Side-chain edits in a nanobody designed against an ArnR1-like winged helix-turn-helix protein

The starting design was a 126-residue nanobody (VHH) set against a mostly helical face of an ArnR1-like winged helix-turn-helix domain-containing protein. All structures and outcomes here are model-based predictions, untested by experiment. Residues are numbered sequentially along each chain, not by an antibody scheme.

Target: MSRSNRGKYQSIEKILYLANQDKMLNVSVRESEGTDLNNRVNLLLDSNCLEFVKNNGEDKFYKTTKKGKVKLLKMQIKVRKEMGKPTDIHEFELEELLES

Starting design: QVQLVESGGGLVQAGGSLRLSCAASGRTSSIKYVGWFRQAPGKEREIVGAISLSRGRPYYADSVRGRVTISRDYAQNTVYLQMNSLKPEDTAVYYCAALRELYPGSLTTPGMYDYWGQGTQVTVSS

Predicted structure:
């Protein structure tokens, strides 16, 4: 049986953003190995940008680590600078995270 | 739980000054940032500035930079918003809000804040 899961086809930035929320990133325990989502989650786990929190029997839950938050902000700063958009708040938040 | 109460709002003439207070009570050790937001009639709530409670480091939105100062008093669990050189465009309901954990994009995003005050009206007459 295929089970639809929010976030199944997500970029690295979106995964880090979703896992950064109070309800965390949830991934079905039935998620096929080798899917884009599963592969990207594993890459982020291996690089310590995500951490496993819990498994409730249906879903595995992940939260963005401090390193993952730093990675997300650096990605946002790069994209915004390329677009000529302000980055002052992103740089402020980055500095706050690095000092914590 | 954390409760936030704003005070210090009122009517002031353009060019004047006003100091708003945000008094926090309850489990205040859980909050790490306090943000000040404002909402003018017919507009969305927008960031004015914020302060790290541990580092005392403030952030100010461009629209108010140079005219406001955010500070804190640890002994009274109170954060202040000092506003100078007020303009009619600063007329709004001002809110303080508390944030337990910093997430990318959270500091300036109202929906990311955990606790909110009820707001205080600031009216700047020409």
């Amino acid at each position: 049986m295929s089970r639809s899961n929010r976030g199944k086809y997500q970029s690295i930035e979106k995964i880090l953003y979703l896992a950064n929320q109070d309800k965390m990133l949830n991934v079905s325990v039935r998620e096929s190995e080798g899917t884009d989502l599963n592969n990207r989650v594993n890459l982020l786990l291996d690089s310590n940008c995500l951490e496993f929190v819990k498994n409730n029997g249906e879903d595995k839950f992940y939260k963005t680590t401090k390193k993952g938050k730093v990675k997300l902000l650096k990605m946002q700063i790069k994209v915004r600078k390329e677009m000529g958009k302000p980055t002052d708040i992103h740089e402020f938040e980055l500095e706050e995270l690095l000092e914590s | 739980q954390v409760q936030l109460v704003e005070s210090g709002g009122g009517l002031v003439q353009a060019g004047g000054s006003l100091r708003l207070s945000c008094a926090a009570s309850g489990r205040t050790s859980s909050i790490k940032y306090v943000g000040w937001f404002r909402q003018a009639p017919g507009k969305e709530r927008e960031i004015v500035g914020a302060i790290s409670l541990s580092r005392g480091r403030p952030y100010y939105a461009d629209s108010v930079r140079g005219r406001v100062t955010i500070s804190r008093d640890y002994a009274q669990n109170t954060v202040y918003l000092q506003m100078n050189s007020l303009k009619p465009e600063d007329t709004a309901v001002y809110y303080c809000a508390a944030l337990r954990e910093l997430y990318p994009g959270s500091l300036t995003t109202p929906g990311m804040y955990d606790y909110w005050g009820q707001g205080t009206q600031v009216t700047v007459s020409s």

The binder's CDR1 and CDR2 lay along an acidic helix bearing target D88, I89, F92, E95, E96 and E99. CDR3 met the same helix around target E93 and reached across to N20, D22, K69, L72 and L73. Each mutant was made from, and compared with, the best design so far, called the parent sequence.

The L102->A mutant was predicted to bind the target far worse, and no reliable complex was modelled. In CDR3, L102 had rested against target E93, E96 and L97, a surface that alanine is presumably too short to cover.

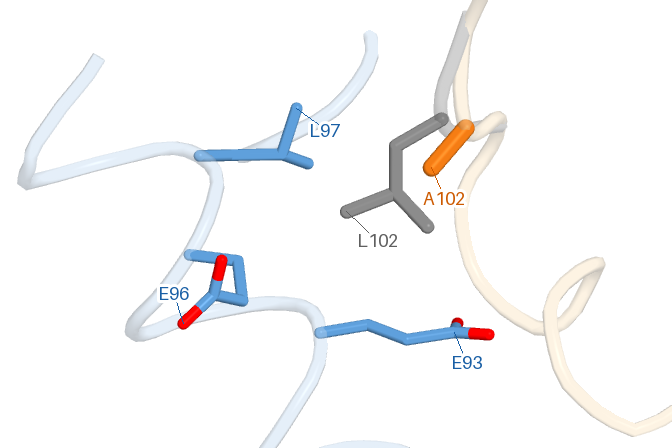
L102->A overlaid on the parent's pose near target E93, E96 and L97, with the old side chain gray, the new one orange and target residues blue. Here and below, any dashes link polar atoms that lie close in one sampled model; the discussion ignores those that don't recur across predictions.

Following L102->I, the complex showed impaired predicted binding. Isoleucine reached the same target residues, but binder Y103 lost its packing against target N20. Branching nearer the backbone may have nudged the loop.

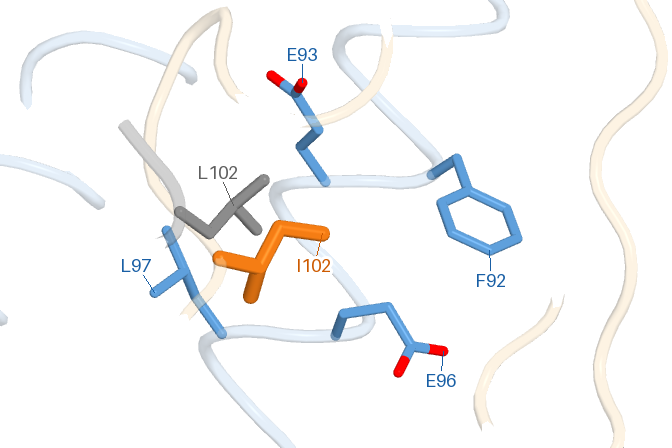
L102->I beside target F92, E93, E96 and L97.

Swapping in L107->Y was expected to leave a much weaker binder, with no dependable pose. L107 of CDR3 had nestled against target I89, F92 and E93, its backbone hydrogen-bonded to E93. A tyrosine ring was probably too bulky for that space.

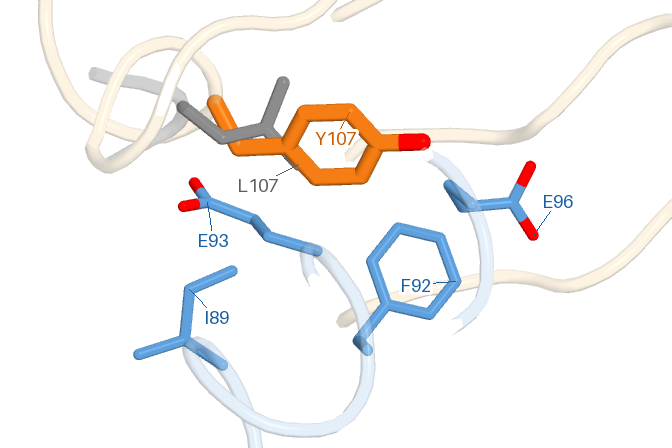
L107->Y beside target I89, F92, E93 and E96.

Applied to the parent sequence, S106->N was predicted to be detrimental. This CDR3 serine had hydrogen-bonded to target E93 through its backbone, whereas asparagine only grazed E93. A larger side chain may have kept the backbone from approaching closely.

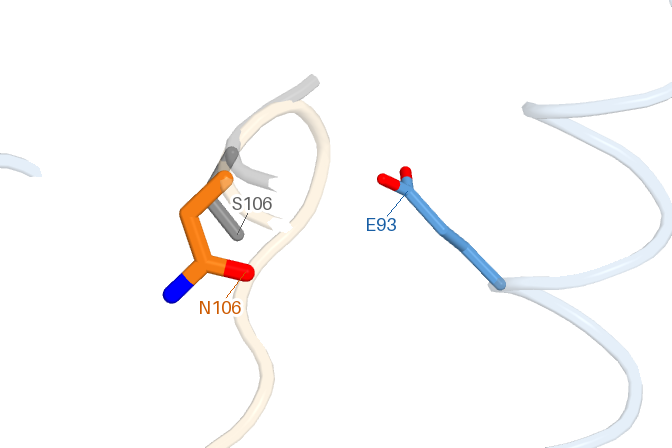
S106->N beside target E93.

Predicted binding after R55->A deteriorated sharply, and the binder had no trustworthy placement. R55 of CDR2 had lain against target E96 and E99, forming a salt bridge with E96. Alanine offers neither the charge nor the reach that these glutamates appear to favor.

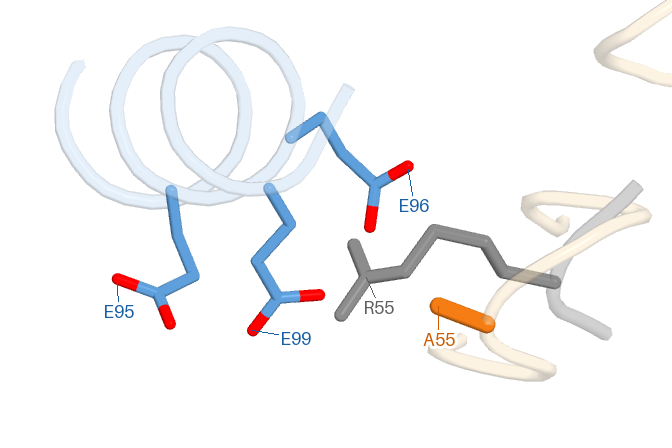
R55->A beside target E95, E96 and E99.

Checked in silico, Y33->N/R55->K/D114->R looked like a large downgrade, yielding no credible complex. Y33 of CDR1 had packed against and hydrogen-bonded to target E96, also the partner of binder R55, while D114 of CDR3 had no stable contact. Lysine kept the charge at 55, but the loss could not be assigned to any one edit.

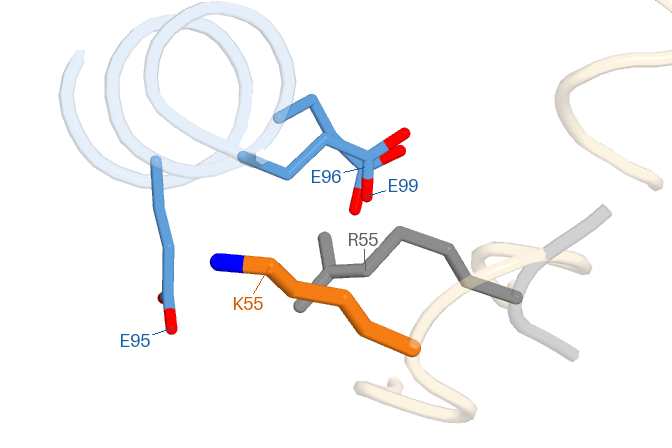
The R55->K edit beside target E95, E96 and E99.

The S106->T mutant was predicted to bind far worse, and its pose was uncertain. Threonine keeps serine's hydroxyl but adds a methyl group. Together with the asparagine result, this suggested little spare room where the backbone met target E93.

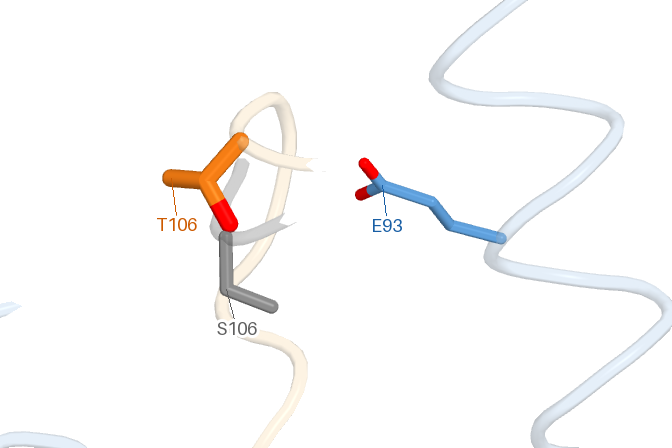
S106->T beside target E93.

Following Y103->Q, the complex showed essentially unchanged predicted binding. The CDR3 tyrosine had packed against target N20 and K69 and hydrogen-bonded to D22; glutamine instead hydrogen-bonded to K69. Binder E101 lost its salt bridge to target K69, and binder L102 and L107 lost contact with target L97 and I89, respectively. The ring seemed dispensable, but the parent sequence was retained.

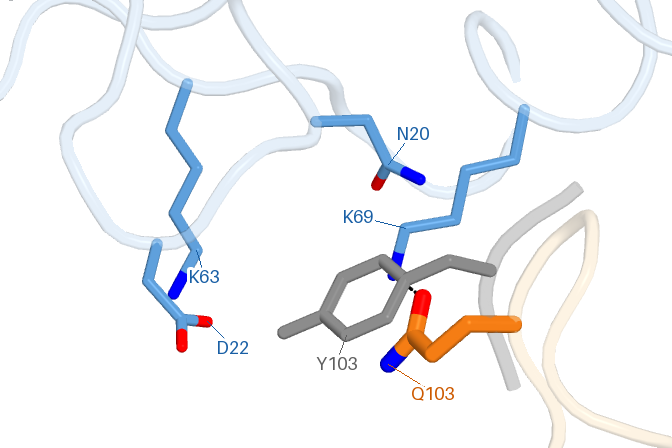
Y103->Q beside target N20, D22, K63 and K69.

Swapping in Y59->V was expected to give a stronger binder. At this CDR2 position, valine gave up tyrosine's hydrogen bond to target D88 but still packed against I89 and F92. Binder I47, in the framework, now touched target I89, binder R55 gained a salt bridge to target E99, and the binder's G105 backbone bonded to target Q76. Although binder R57 lost its hydrogen bond to the target's F92 backbone, the smaller residue may have let the surfaces settle together. This mutant became the parent sequence.

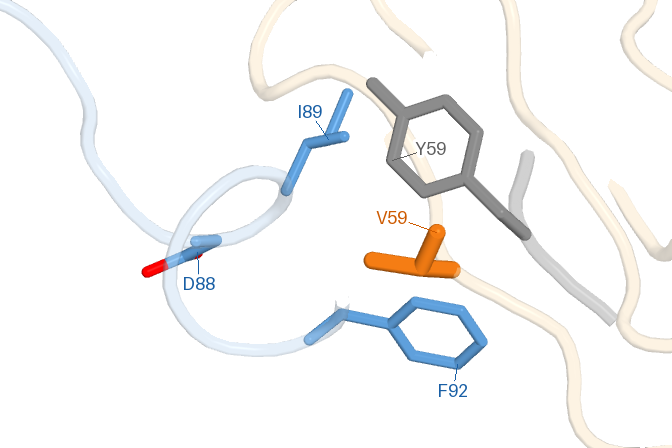
Y59->V beside target D88, I89 and F92.

Applied to that design, V34->I/G105->N/M112->R was predicted to be beneficial. Position 34 in CDR1 made no lasting target contact before or after. In CDR3, N105 kept the backbone bond to target E93 and replaced the backbone bond to Q76 with side-chain hydrogen bonds to Q76 and H90. R112 bonded to the backbone of target N20, where methionine had held no steady contact, and the binder's P104 backbone also bonded to N20. Binder S52 and R57 lost polar contacts with target E96. The added CDR3 bonds plausibly outweighed these losses, though no edit was isolated. All three were carried forward.

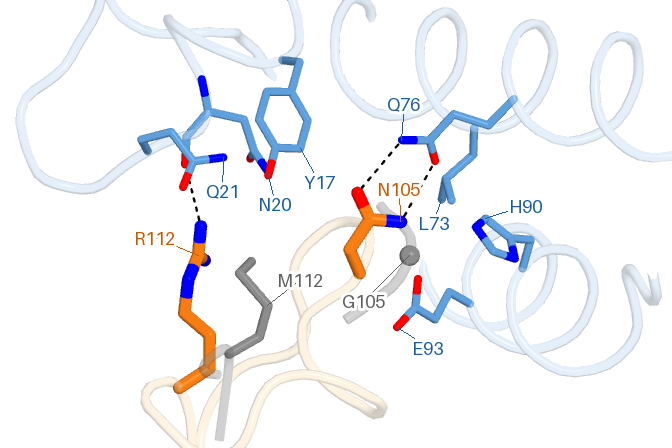
G105->N and M112->R among target N20, Q21, Q76, H90 and E93.

Predicted binding after Y103->V improved. By this stage the tyrosine packed only against target K69, as did valine, while binder R112 gained a salt bridge to target D22. Removing the ring may have given the arginine access, although glutamine, tried before R112 was present, had brought no gain. V103 joined the parent sequence.

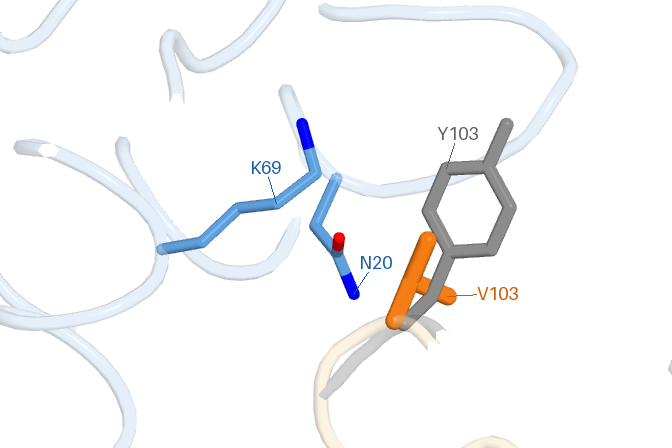
Y103->V beside target N20 and K69.

Checked in silico, Y33->R/L102->D/L107->K looked like a severe downgrade, with no reliable docking arrangement. Each edit put a charge where a ring or leucine had covered part of the target helix between I89 and L97. Aspartate would also face target E93 and E96, inviting repulsion, but the individual effects were unresolved.

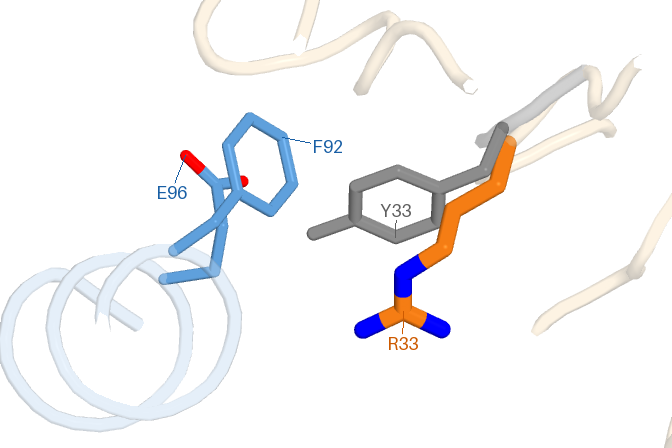
The Y33->R edit overlaid on the parent's pose near target F92 and E96.

The R112->H mutant was predicted to bind less well. Histidine, shorter and mostly uncharged, kept neither the bond to the target's N20 backbone nor the salt bridge to D22. Binder R55 also lost its salt bridge to target E99, and binder V103 its contact with target K69. Arginine's length and charge thus appeared to matter.

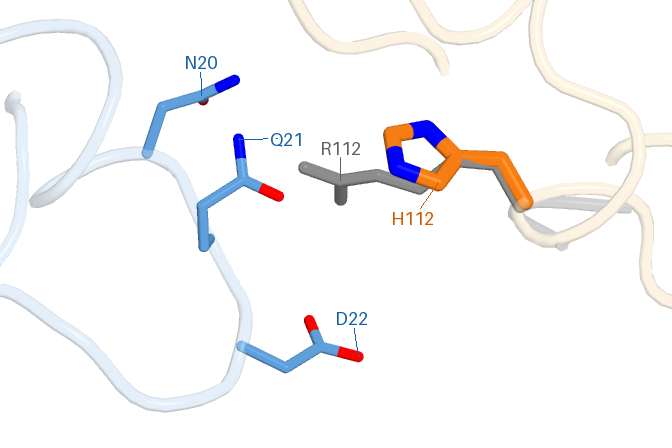
R112->H beside target N20, Q21 and D22.

Following L102->Y/N105->M/R112->L, the complex showed greatly impaired predicted binding. Y102 hydrogen-bonded to target E93 and still packed against E96 and L97. M105 traded the bonds to target Q76 and H90 for packing against K69, L72 and L73. L112 made no stable contact, and binder P104 came away from target N20. The new contacts apparently failed to replace the polar anchors, though the edits' shares were unknown.

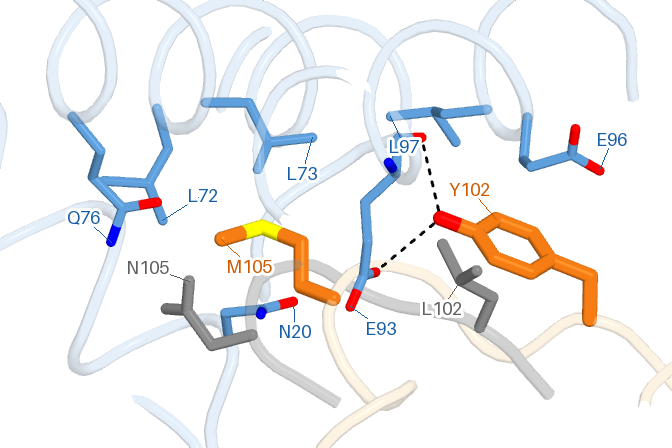
N105->M and L102->Y among target L72, L73, Q76, E93, E96 and L97.

Swapping in Y33->F was expected to leave an about equally good binder. Phenylalanine lost the hydrogen bond to target E96 but kept the packing against F92 and E96, suggesting that the hydroxyl contributed little. The parent sequence kept Y33.

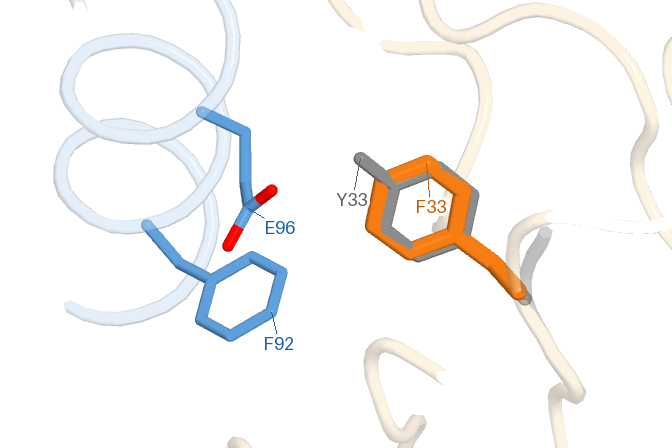
Y33->F beside target F92 and E96.

Applied to the parent sequence, R55->H/P104->T/R112->L was predicted to be strongly detrimental. H55 only brushed target E96 and E99, and L112 did not engage N20 or D22. In CDR3, T104 hydrogen-bonded to target N20 and packed against L72 and L73, but lacked proline's contacts with K69 and L97. Losing salt bridges at both ends of the interface was a likely cause, not separable from the proline edit.

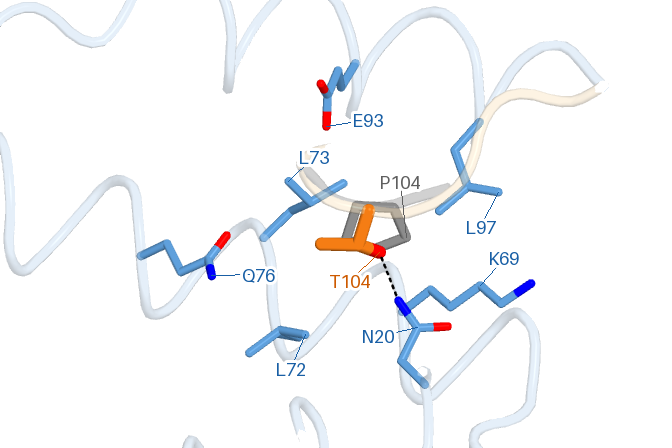
The P104->T edit among target N20, K69, L72, L73 and L97.

Predicted binding after Y33->R/R57->Y/S106->D deteriorated steeply, leaving no convincing pose. The edits removed the ring lying on target F92 and E96, took away the CDR2 arginine that paired with target E95 and E96, and placed an acid beside target E93. Any of these could have contributed.

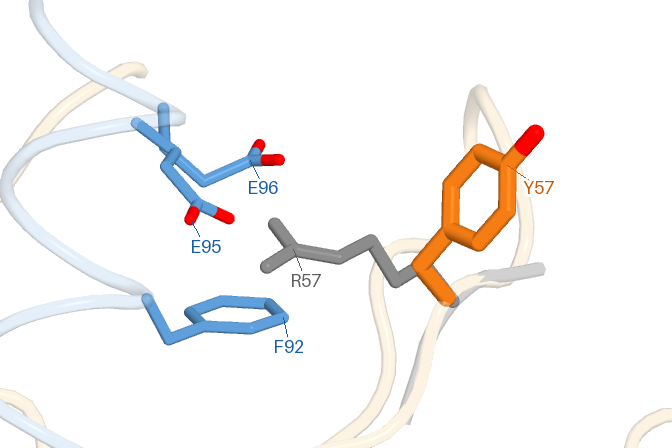
The R57->Y edit overlaid on the parent's pose near target F92, E95 and E96.

The best design overall carried V34->I/Y59->V/Y103->V/G105->N/M112->R. It was predicted to bind far better than the starting design, with a confidently modelled interface.

Final design: QVQLVESGGGLVQAGGSLRLSCAASGRTSSIKYIGWFRQAPGKEREIVGAISLSRGRPVYADSVRGRVTISRDYAQNTVYLQMNSLKPEDTAVYYCAALRELVPNSLTTPGRYDYWGQGTQVTVSS

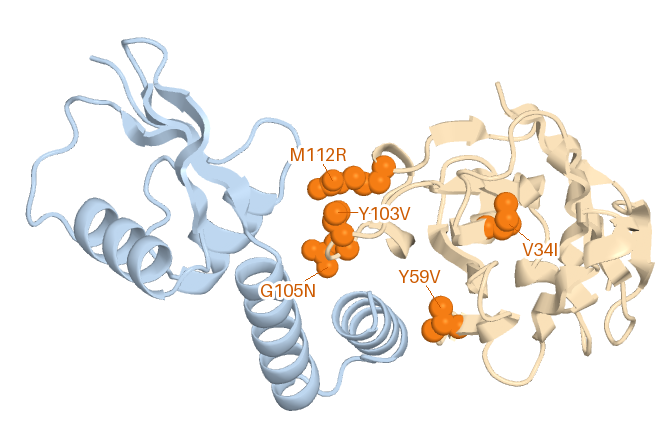
The final complex, with the target pale blue, the binder pale orange and side chains that differ from the start as orange spheres.

Overall, the predictions favored long, positively charged side chains facing the target's acids: binder R55 and R57 at target E95, E96 and E99, and binder R112 at target D22, with R57 never edited alone. They favored leucine at binder 102 and 107 against the target's I89 to L97 stretch, and serine at 106, where the backbone met target E93. Valine was preferred to tyrosine at binder 59 and 103, while either tyrosine or phenylalanine served at 33. Binder P104, against target L72 and L73, and N105, bonded to target Q76 and H90, completed the interface, though neither was tested separately. The predictions argued against shortening the arginines at 55 or 112, enlarging 106, and reshaping either leucine or, on evidence from combined edits only, giving it a charge.